# Side-chain swaps in a minibinder against a Bacteroidota HD domain-containing protein

The target, an HD domain-containing protein from Bacteroidota: MNDLILERAITEVLQPETELEKKLMEDPEFRKGLMWGKPRRGHPEGEVYKHIREVLDNIDQLNTSEEQRQQLRLIAFVHDTFKHIEDRSHPRNWNLHHSKIARRFMENWTDDEVVLDIIEMHDDVYHIWRFFHLYHNVEKGERRKARFLERIGDNLQLYALFFRCDTLTGDKDQRPLKWFEETML

The starting binder, 71 residues long: MNEYGYSDEEIALIRRYAARDGVDAEELARLAEPSMTRYRAFKAKNPDFDGEYDDEDMKSELLEDTLDKFR

In silico complex, binder last:
């Protein structure tokens, strides 16, 4: 497919609003990340950009300030967009987990620590849920939960809005979201 | 490690993690066994659970968690 035709198709789906969103769409590595992904459990839509559209639609259903909406949209654009280059070896290099790659990428684009922290931590609740409910390691689960709550601090409510918007997509398992909303909010 | 019912692939994975951290592979296998058993039971009841992480990813996370007991 011609790269210009593909870029226009993705832009029509994502409908960037801010100059920052538009500039992100022009970055070559970011564009590769948007196209990554095949239909699978949790992501029947396939490509990352289609998942992002679903998250953006959910954000539009929220009652937030415009500043919060712009933060949530930016997190949505970036949070999964580096899955195509994350390390999947075993043992892993955890500095190459997609959430950390995404945070490091965005440090070149914004100083908003709230956005950067939520990007980096966007999978943390799901990981904590696994310690309690799959691995039954309560001690580690509690330690990870305490560390998460300390780090997210006053931004917990914004994080919760993003996590809800991200989880209400595709055919994702809803148990982690329900657990989070019942136990941490 | 065969006394815990690990597959050859699981044994290889345990040995790689043990070698990385310089711990005894048999001890890592022993400490990981309860969590591995619970994960397998969960997966049997939820065969289509979350396609984001495959079976090896989940077992690797479990082994990373178990390795904290060596600190």
């Amino acid at each position: 497919m011609n790269d210009l035709i593909l870029e226009r198709a993705i832009t029509e789906v994502l409908q960037p609003e801010t100059e920052l969103e538009k500039k992100l769409m022009e970055d070559p590595e970011f564009r590769k990340g948007l196209m990554w992904g095949k239909p699978r459990r949790g992501h029947p839509e396939g490509e990352v950009y289609k998942h992002i559209r679903e998250v953006l639609d959910n954000i539009d259903q929220l009652n937030t300030s415009e500043e919060q909406r712009q933060q949530l949209r930016l997190i949505a654009f970036v949070h999964d967009t580096f899955k195509h280059i994350e390390d999947r070896s075993h043992p892993r290099n955890w500095n190459l987990h997609h959430s950390k790659i995404a945070r490091r990428f965005m440090e070149n684009w914004t100083d908003d620590e709230v956005v950067l922290d939520i990007i980096e931590m966007h999978d943390d609740v799901y990981h904590i849920w696994r310690f309690f409910h799959l691995y039954h390691n309560v001690e580690k689960g509690e330690r990870r939960k305490a560390r998460f709550l300390e780090r997210i601090g006053d931004n917990l409510q914004l994080y919760a809005l993003f996590f809800r918007c991200d989880t209400l997509t595709g055919d994702k398992d809803q148990r982690p979201l329900k657990w989070f909303e019942e136990t941490m909010l | 490690m065969n006394e815990y019912g690990y597959s050859d692939e699981e044994i290889a994975l345990i040995r790689r993690y043990a070698a990385r951290d310089g711990v005894d592979a048999e001890e890592l296998a022993r400490l990981a066994e309860p969590s591995m058993t619970r994960y397998r039971a969960f997966k049997a009841k939820n065969p289509d659970f979350d396609g984001e992480y495959d079976d090896e990813d989940m077992k690797s996370e479990l082994l990373e968690d178990t390795l904290d007991k060596f600190r």

The target's site combines a helical stretch bearing Trp129, Arg130, Phe131, Leu134 and Tyr135 with loops bearing Arg41, Arg88, His90, Pro91 and Arg92. All structures here are models, and all outcomes are predictions drawn from them, not measurements.

Each variant alters the reference, meaning the best binder so far, initially the starting design.

## Isoleucine in place of Leu62

Binder Leu62, in helix 3, rests against target Tyr135. What does isoleucine do here?

The variant ranks better and becomes the reference. Ile62 still meets target Tyr135, which now also touches binder Arg38. The differently branched side chain may fit the ring better, though the contacts give no clear explanation.

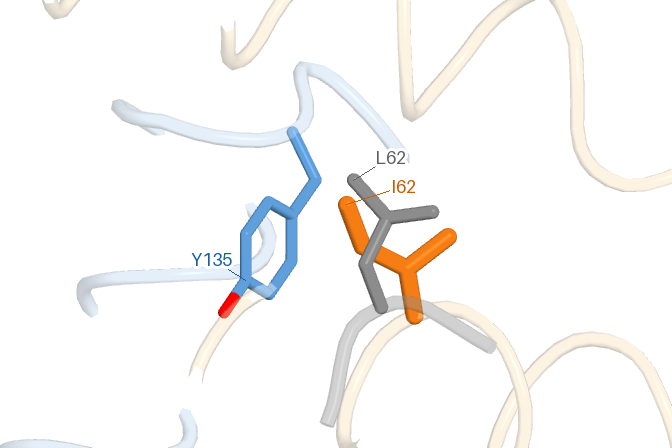
Isoleucine (orange) in place of Leu62 (gray), with target Tyr135 (blue). In every panel, a dashed line is a polar contact in that particular model; the text follows the consensus of the predictions, so the two can differ.

## Isoleucine in place of Arg20

In helix 1, binder Arg20 lies against target Pro91. How does isoleucine compare?

Predicted binding is far weaker, and the binder cannot be placed reliably. A short, branched side chain may lack the reach of arginine.

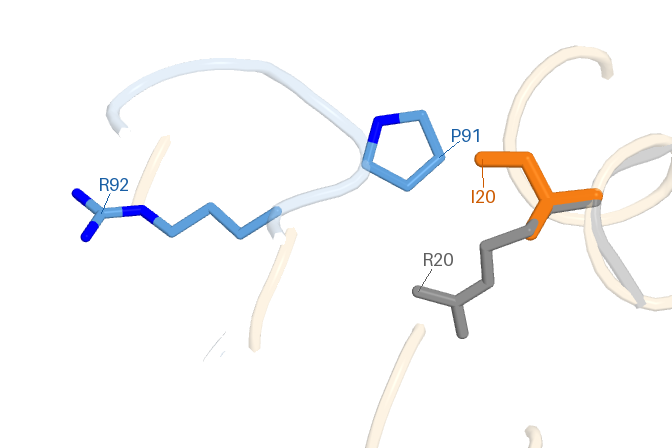
Isoleucine in place of Arg20, overlaid on the reference pose, with target Pro91 and Arg92.

## Alanine in place of Asp65

Binder Asp65, in helix 3, touches target Phe131, hydrogen-bonds to target Asn137 and forms a salt bridge with target Lys140. What happens with alanine?

Predicted affinity increases greatly, and the swap is carried forward. Ala65 still touches the target's Phe131 and Lys140, without the polar bonds. Those bonds may not have repaid the cost of stripping water from a carboxylate beside an aromatic ring. Alanine also suits a helix better.

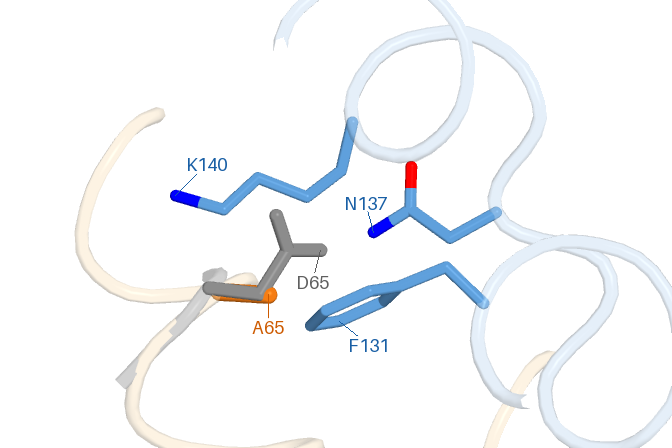
Alanine in place of Asp65, with target Phe131, Asn137 and Lys140.

## Serine in place of Gly51

Gly51, in a binder loop, shares a backbone-to-backbone hydrogen bond with target Arg41. What if it becomes serine?

Computed binding goes down, so glycine stays. Ser51 touches the target's Arg40 and Arg41 and bonds to the latter's backbone, but binder Asp57 loses its salt bridge to target Arg88. Adding a side chain may shift the loop and disturb contacts farther away.

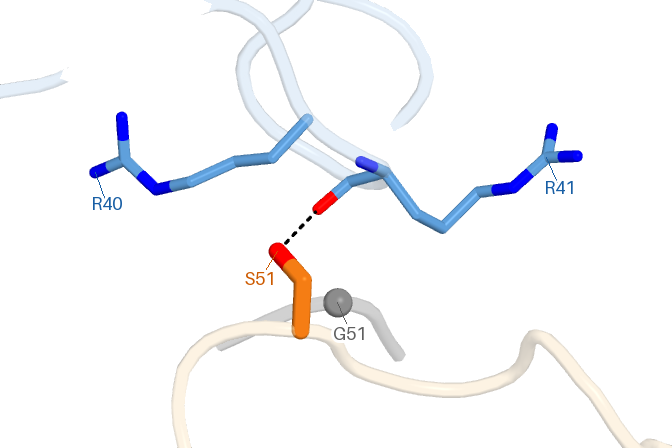
Serine in place of Gly51, with target Arg40 and Arg41.

## Glutamine in place of Asp57

From helix 3, binder Asp57 forms salt bridges with the target's Arg88 and Arg92, and both touches and hydrogen-bonds to its His90. How does glutamine fare?

It ranks far worse, with no dependable model of the complex. Glutamine can form hydrogen bonds, but the paired arginines probably call for a negative charge.

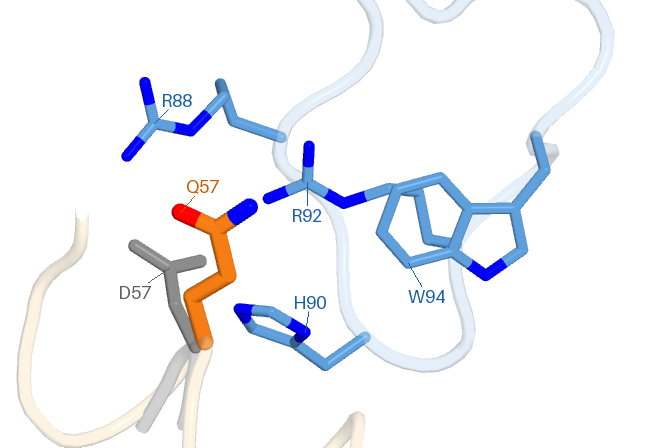
Glutamine in place of Asp57, overlaid on the reference pose, with target Arg88, His90, Arg92 and Trp94.

## Glutamate in place of Arg16

Binder Arg16, in helix 1, hydrogen-bonds to the backbone of target His90. What follows from a swap to glutamate?

The swap is predicted to diminish binding sharply, and the binder's position becomes uncertain. Glutamate cannot donate a hydrogen bond to a backbone carbonyl as arginine can, which may account for the drop.

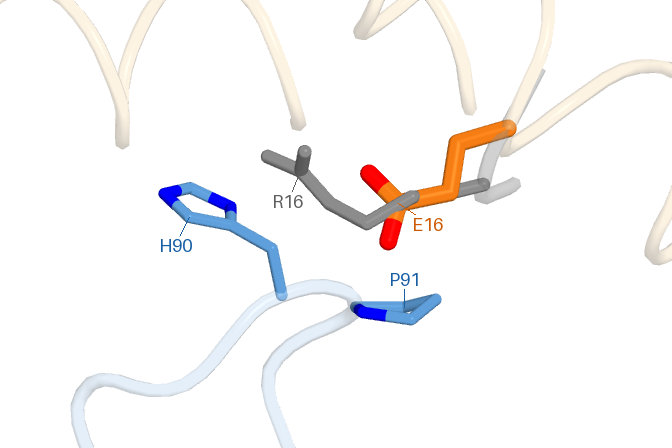
Glutamate in place of Arg16, with target His90 and Pro91.

## Methionine in place of Phe49

The binder's loop residue Phe49 nestles among the target's Tyr126, Trp129, Leu134 and Asp173. What does methionine change?

Predicted affinity decreases steeply, and no trustworthy pose emerges. Methionine is hydrophobic too, so this patch seems to need the breadth and rigidity of a ring.

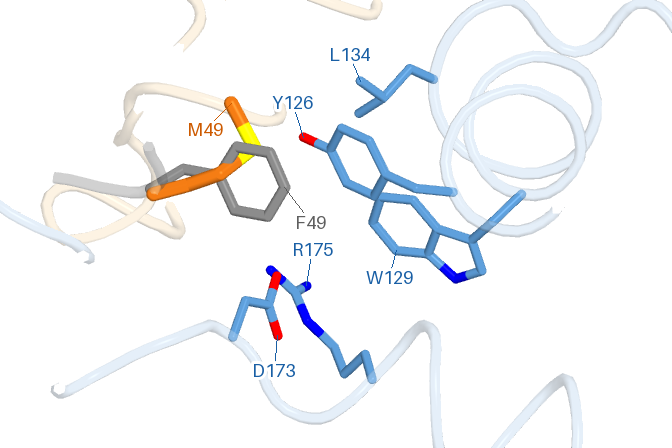
Methionine in place of Phe49, with target Tyr126, Trp129, Leu134 and Asp173.

## Glutamine in place of Asp50

In the same loop, binder Asp50 hydrogen-bonds to target Tyr126. What is the effect of glutamine?

Computed binding goes down a long way. Gln50 lies against target Arg41 and makes no bond to target Tyr126, while binder Asp48 loses its salt bridge to that arginine. The short, charged aspartate may help seat the loop.

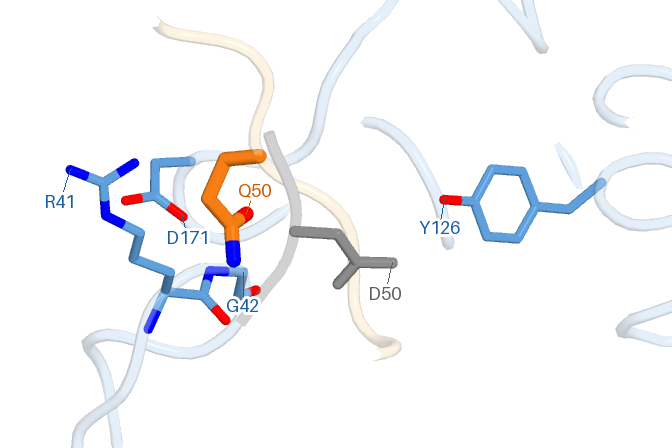
Glutamine in place of Asp50, with target Arg41, Gly42, Tyr126 and Asp171.

## Leucine in place of Asp57

What if binder Asp57, the helix 3 partner of the target's Arg88, His90 and Arg92, becomes leucine?

The variant ranks far worse, and its placement is unresolved. Leucine resembles aspartate in shape but offers neither charge nor side-chain hydrogen bonds, probably leaving the arginines unpaired.

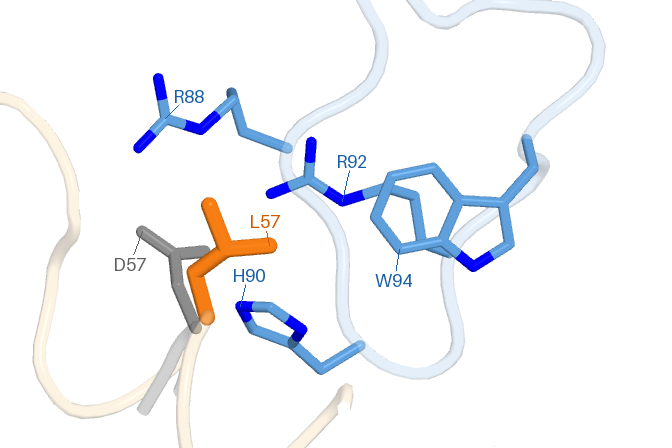
Leucine in place of Asp57, overlaid on the reference pose, with target Arg88, His90, Arg92 and Trp94.

## Glutamine in place of Glu56, threonine in place of Asp57

The binder's Glu56 and Asp57 both touch target His90 from helix 3, and Asp57 also pairs with the two target arginines. How do glutamine at 56 and threonine at 57 fare together?

Predicted binding is weaker, and neither swap is kept. Gln56 still meets target His90, whereas Thr57 only grazes the target's His90 and Arg92. The missing salt bridges are a likely cause, although the two swaps cannot be judged separately.

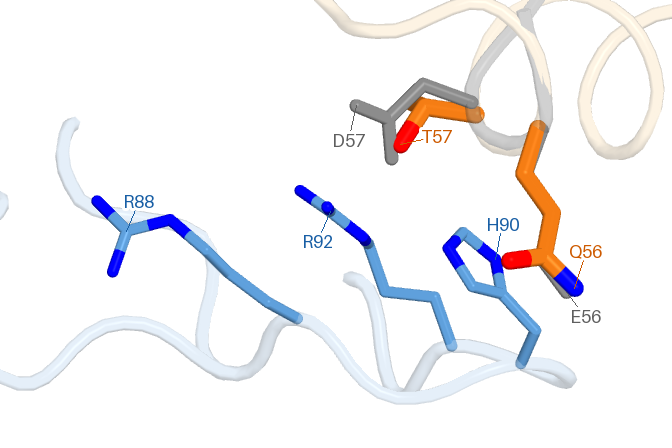
Glutamine in place of Glu56 and threonine in place of Asp57, with target Arg88, His90 and Arg92.

## Aspartate in place of Phe49

How does aspartate do at binder Phe49, the loop position touching the target's Tyr126, Trp129, Leu134 and Asp173?

It is predicted to diminish binding greatly, and the modelled complex is too uncertain to read. Aspartate gives up the ring, as methionine does, and may also be repelled by target Asp173.

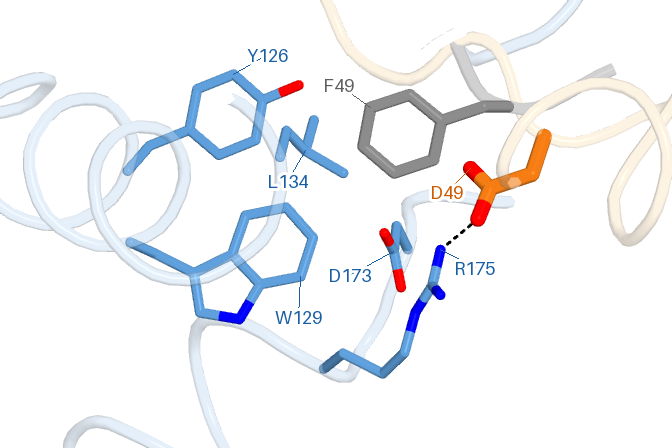
Aspartate in place of Phe49, with target Tyr126, Trp129, Leu134 and Asp173.

## Histidine in place of Glu61

Binder Glu61, in helix 3, forms a salt bridge with target Arg130, lies against the target's Phe131 and Tyr135, and hydrogen-bonds to that tyrosine. What does histidine do?

Predicted affinity decreases sharply, with no reliable pose to inspect. Histidine is mostly neutral and presumably cannot replace the salt bridge.

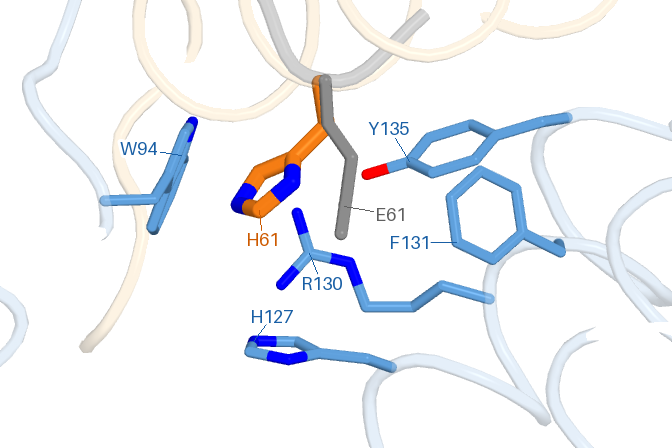
Histidine in place of Glu61, with target Arg130, Phe131 and Tyr135.

## Tryptophan in place of Glu61

And if binder Glu61, beside the target's Arg130, Phe131 and Tyr135, becomes tryptophan?

This too ranks far worse and yields no convincing placement. Despite the aromatic neighbours, both swaps suggest that the position needs a slim, negatively charged side chain.

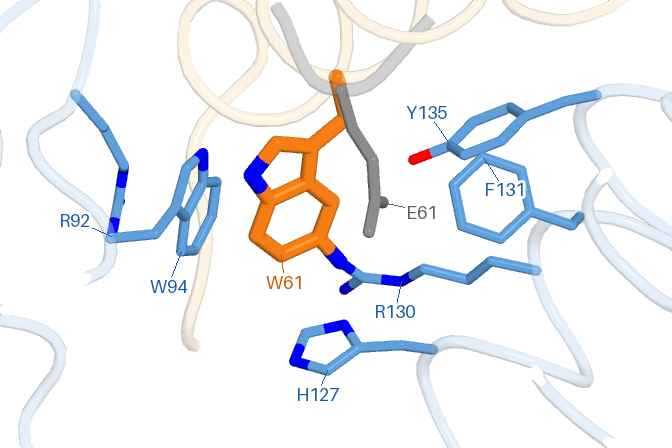
Tryptophan in place of Glu61, with target Trp94, Arg130, Phe131 and Tyr135.

## Tyrosine in place of Arg38, glutamate in place of Asp68

Binder Arg38, in helix 2, touches target His136, while binder Asp68, in helix 3, forms salt bridges with the target's Lys140 and Arg143. What comes of tyrosine at 38 with glutamate at 68?

The pair is predicted to boost binding, and both enter the reference. Tyr38 spreads across the target's Leu134, Tyr135 and His136. Glu68 keeps the salt bridges and also lies along target Lys140. Broader packing at either position could explain the gain, so neither earns the credit alone.

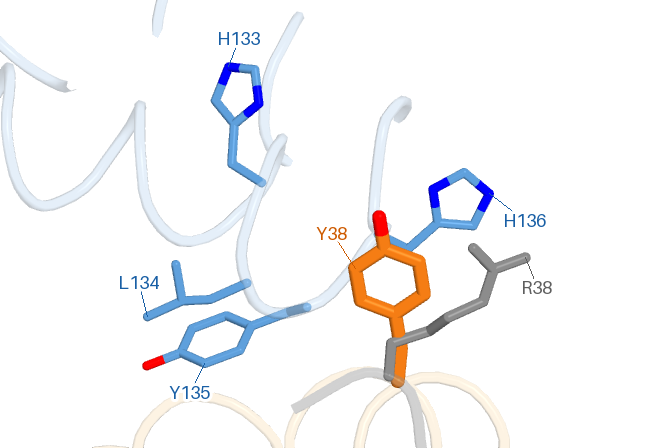
Tyrosine in place of Arg38, with target His133, Leu134, Tyr135 and His136.

## Glutamate in place of Asp48, histidine in place of Glu68

The binder's loop residue Asp48 hydrogen-bonds through its backbone to target Arg41, and binder Glu68 pairs with the target's Lys140 and Arg143. What comes of glutamate at 48 with histidine at 68?

Computed binding goes down, leaving the reference unchanged. Glu48 adds a salt bridge to target Arg41, but His68 makes only a hydrogen bond to target Lys140. The loss at 68 may outweigh the new pairing at 48, though neither swap is tested alone.

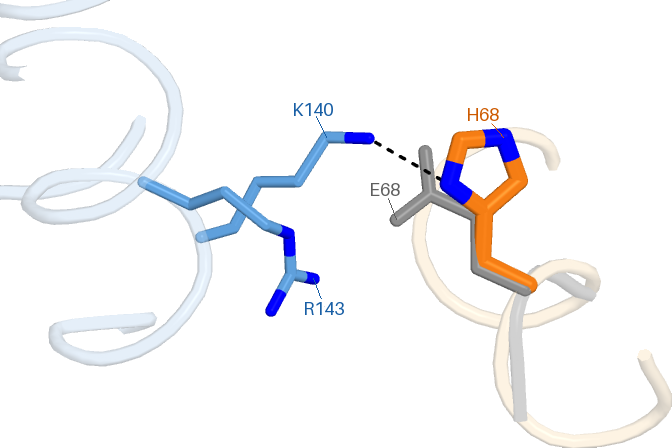
Histidine in place of Glu68, with target Lys140 and Arg143.

## Tryptophan in place of Ile62

Binder Ile62 meets target Tyr135 from helix 3. How does tryptophan compare?

Predicted binding is much weaker, so isoleucine stays. Trp62 still touches that tyrosine, but binder Tyr38 loses its packing against the target's Leu134 and Tyr135. The bulky ring probably crowds a space that suits leucine or isoleucine.

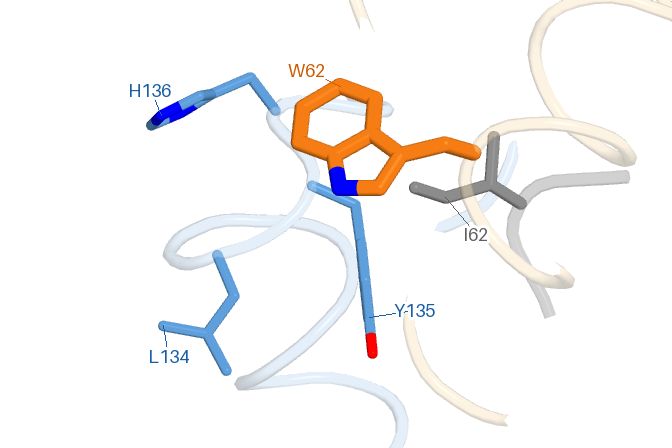
Tryptophan in place of Ile62, with target Leu134, Tyr135 and His136.

## What does this target want from a binder?

The best design carries Tyr38, Ile62, Ala65 and Glu68. It ranks far better than the start, and its interface is modelled with confidence.

Its sequence: MNEYGYSDEEIALIRRYAARDGVDAEELARLAEPSMTYYRAFKAKNPDFDGEYDDEDMKSEILEATLEKFR

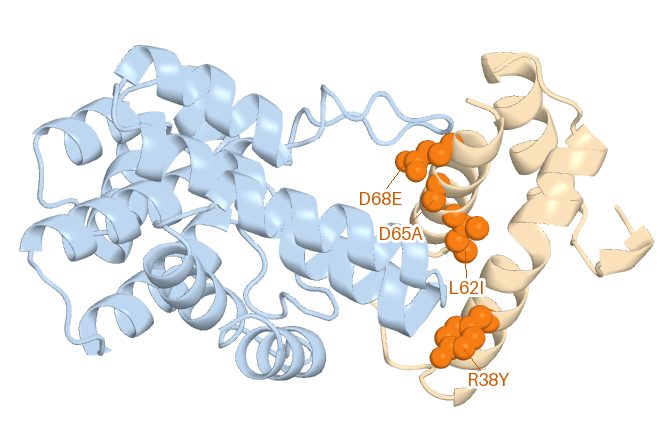
The final complex, with the target pale blue, the binder pale orange and side chains that differ from the start as orange spheres.

The predictions favor acidic binder residues facing the target's positive charges: Asp57 for target Arg88 and Arg92, Glu61 for target Arg130, and probably an acid at 68 for target Lys140 and Arg143. Not every salt bridge pays, however: at binder position 65, beside target Phe131, small nonpolar alanine is strongly preferred to aspartate.

For packing, they favor the ring of binder Phe49 against the target's Trp129 and Leu134, and medium-sized Ile62 on the binder against target Tyr135, possibly helped by binder Tyr38. They also favor keeping the binder's Arg16 and Arg20 against the target's His90 and Pro91, and Asp50 and Gly51 in the binder loop.

The swaps to avoid, by these predictions, are those that neutralize binder positions 50, 57 or 61, reverse the charge at 16, shorten 20, remove the ring at 49, or add bulk at 51 or 62.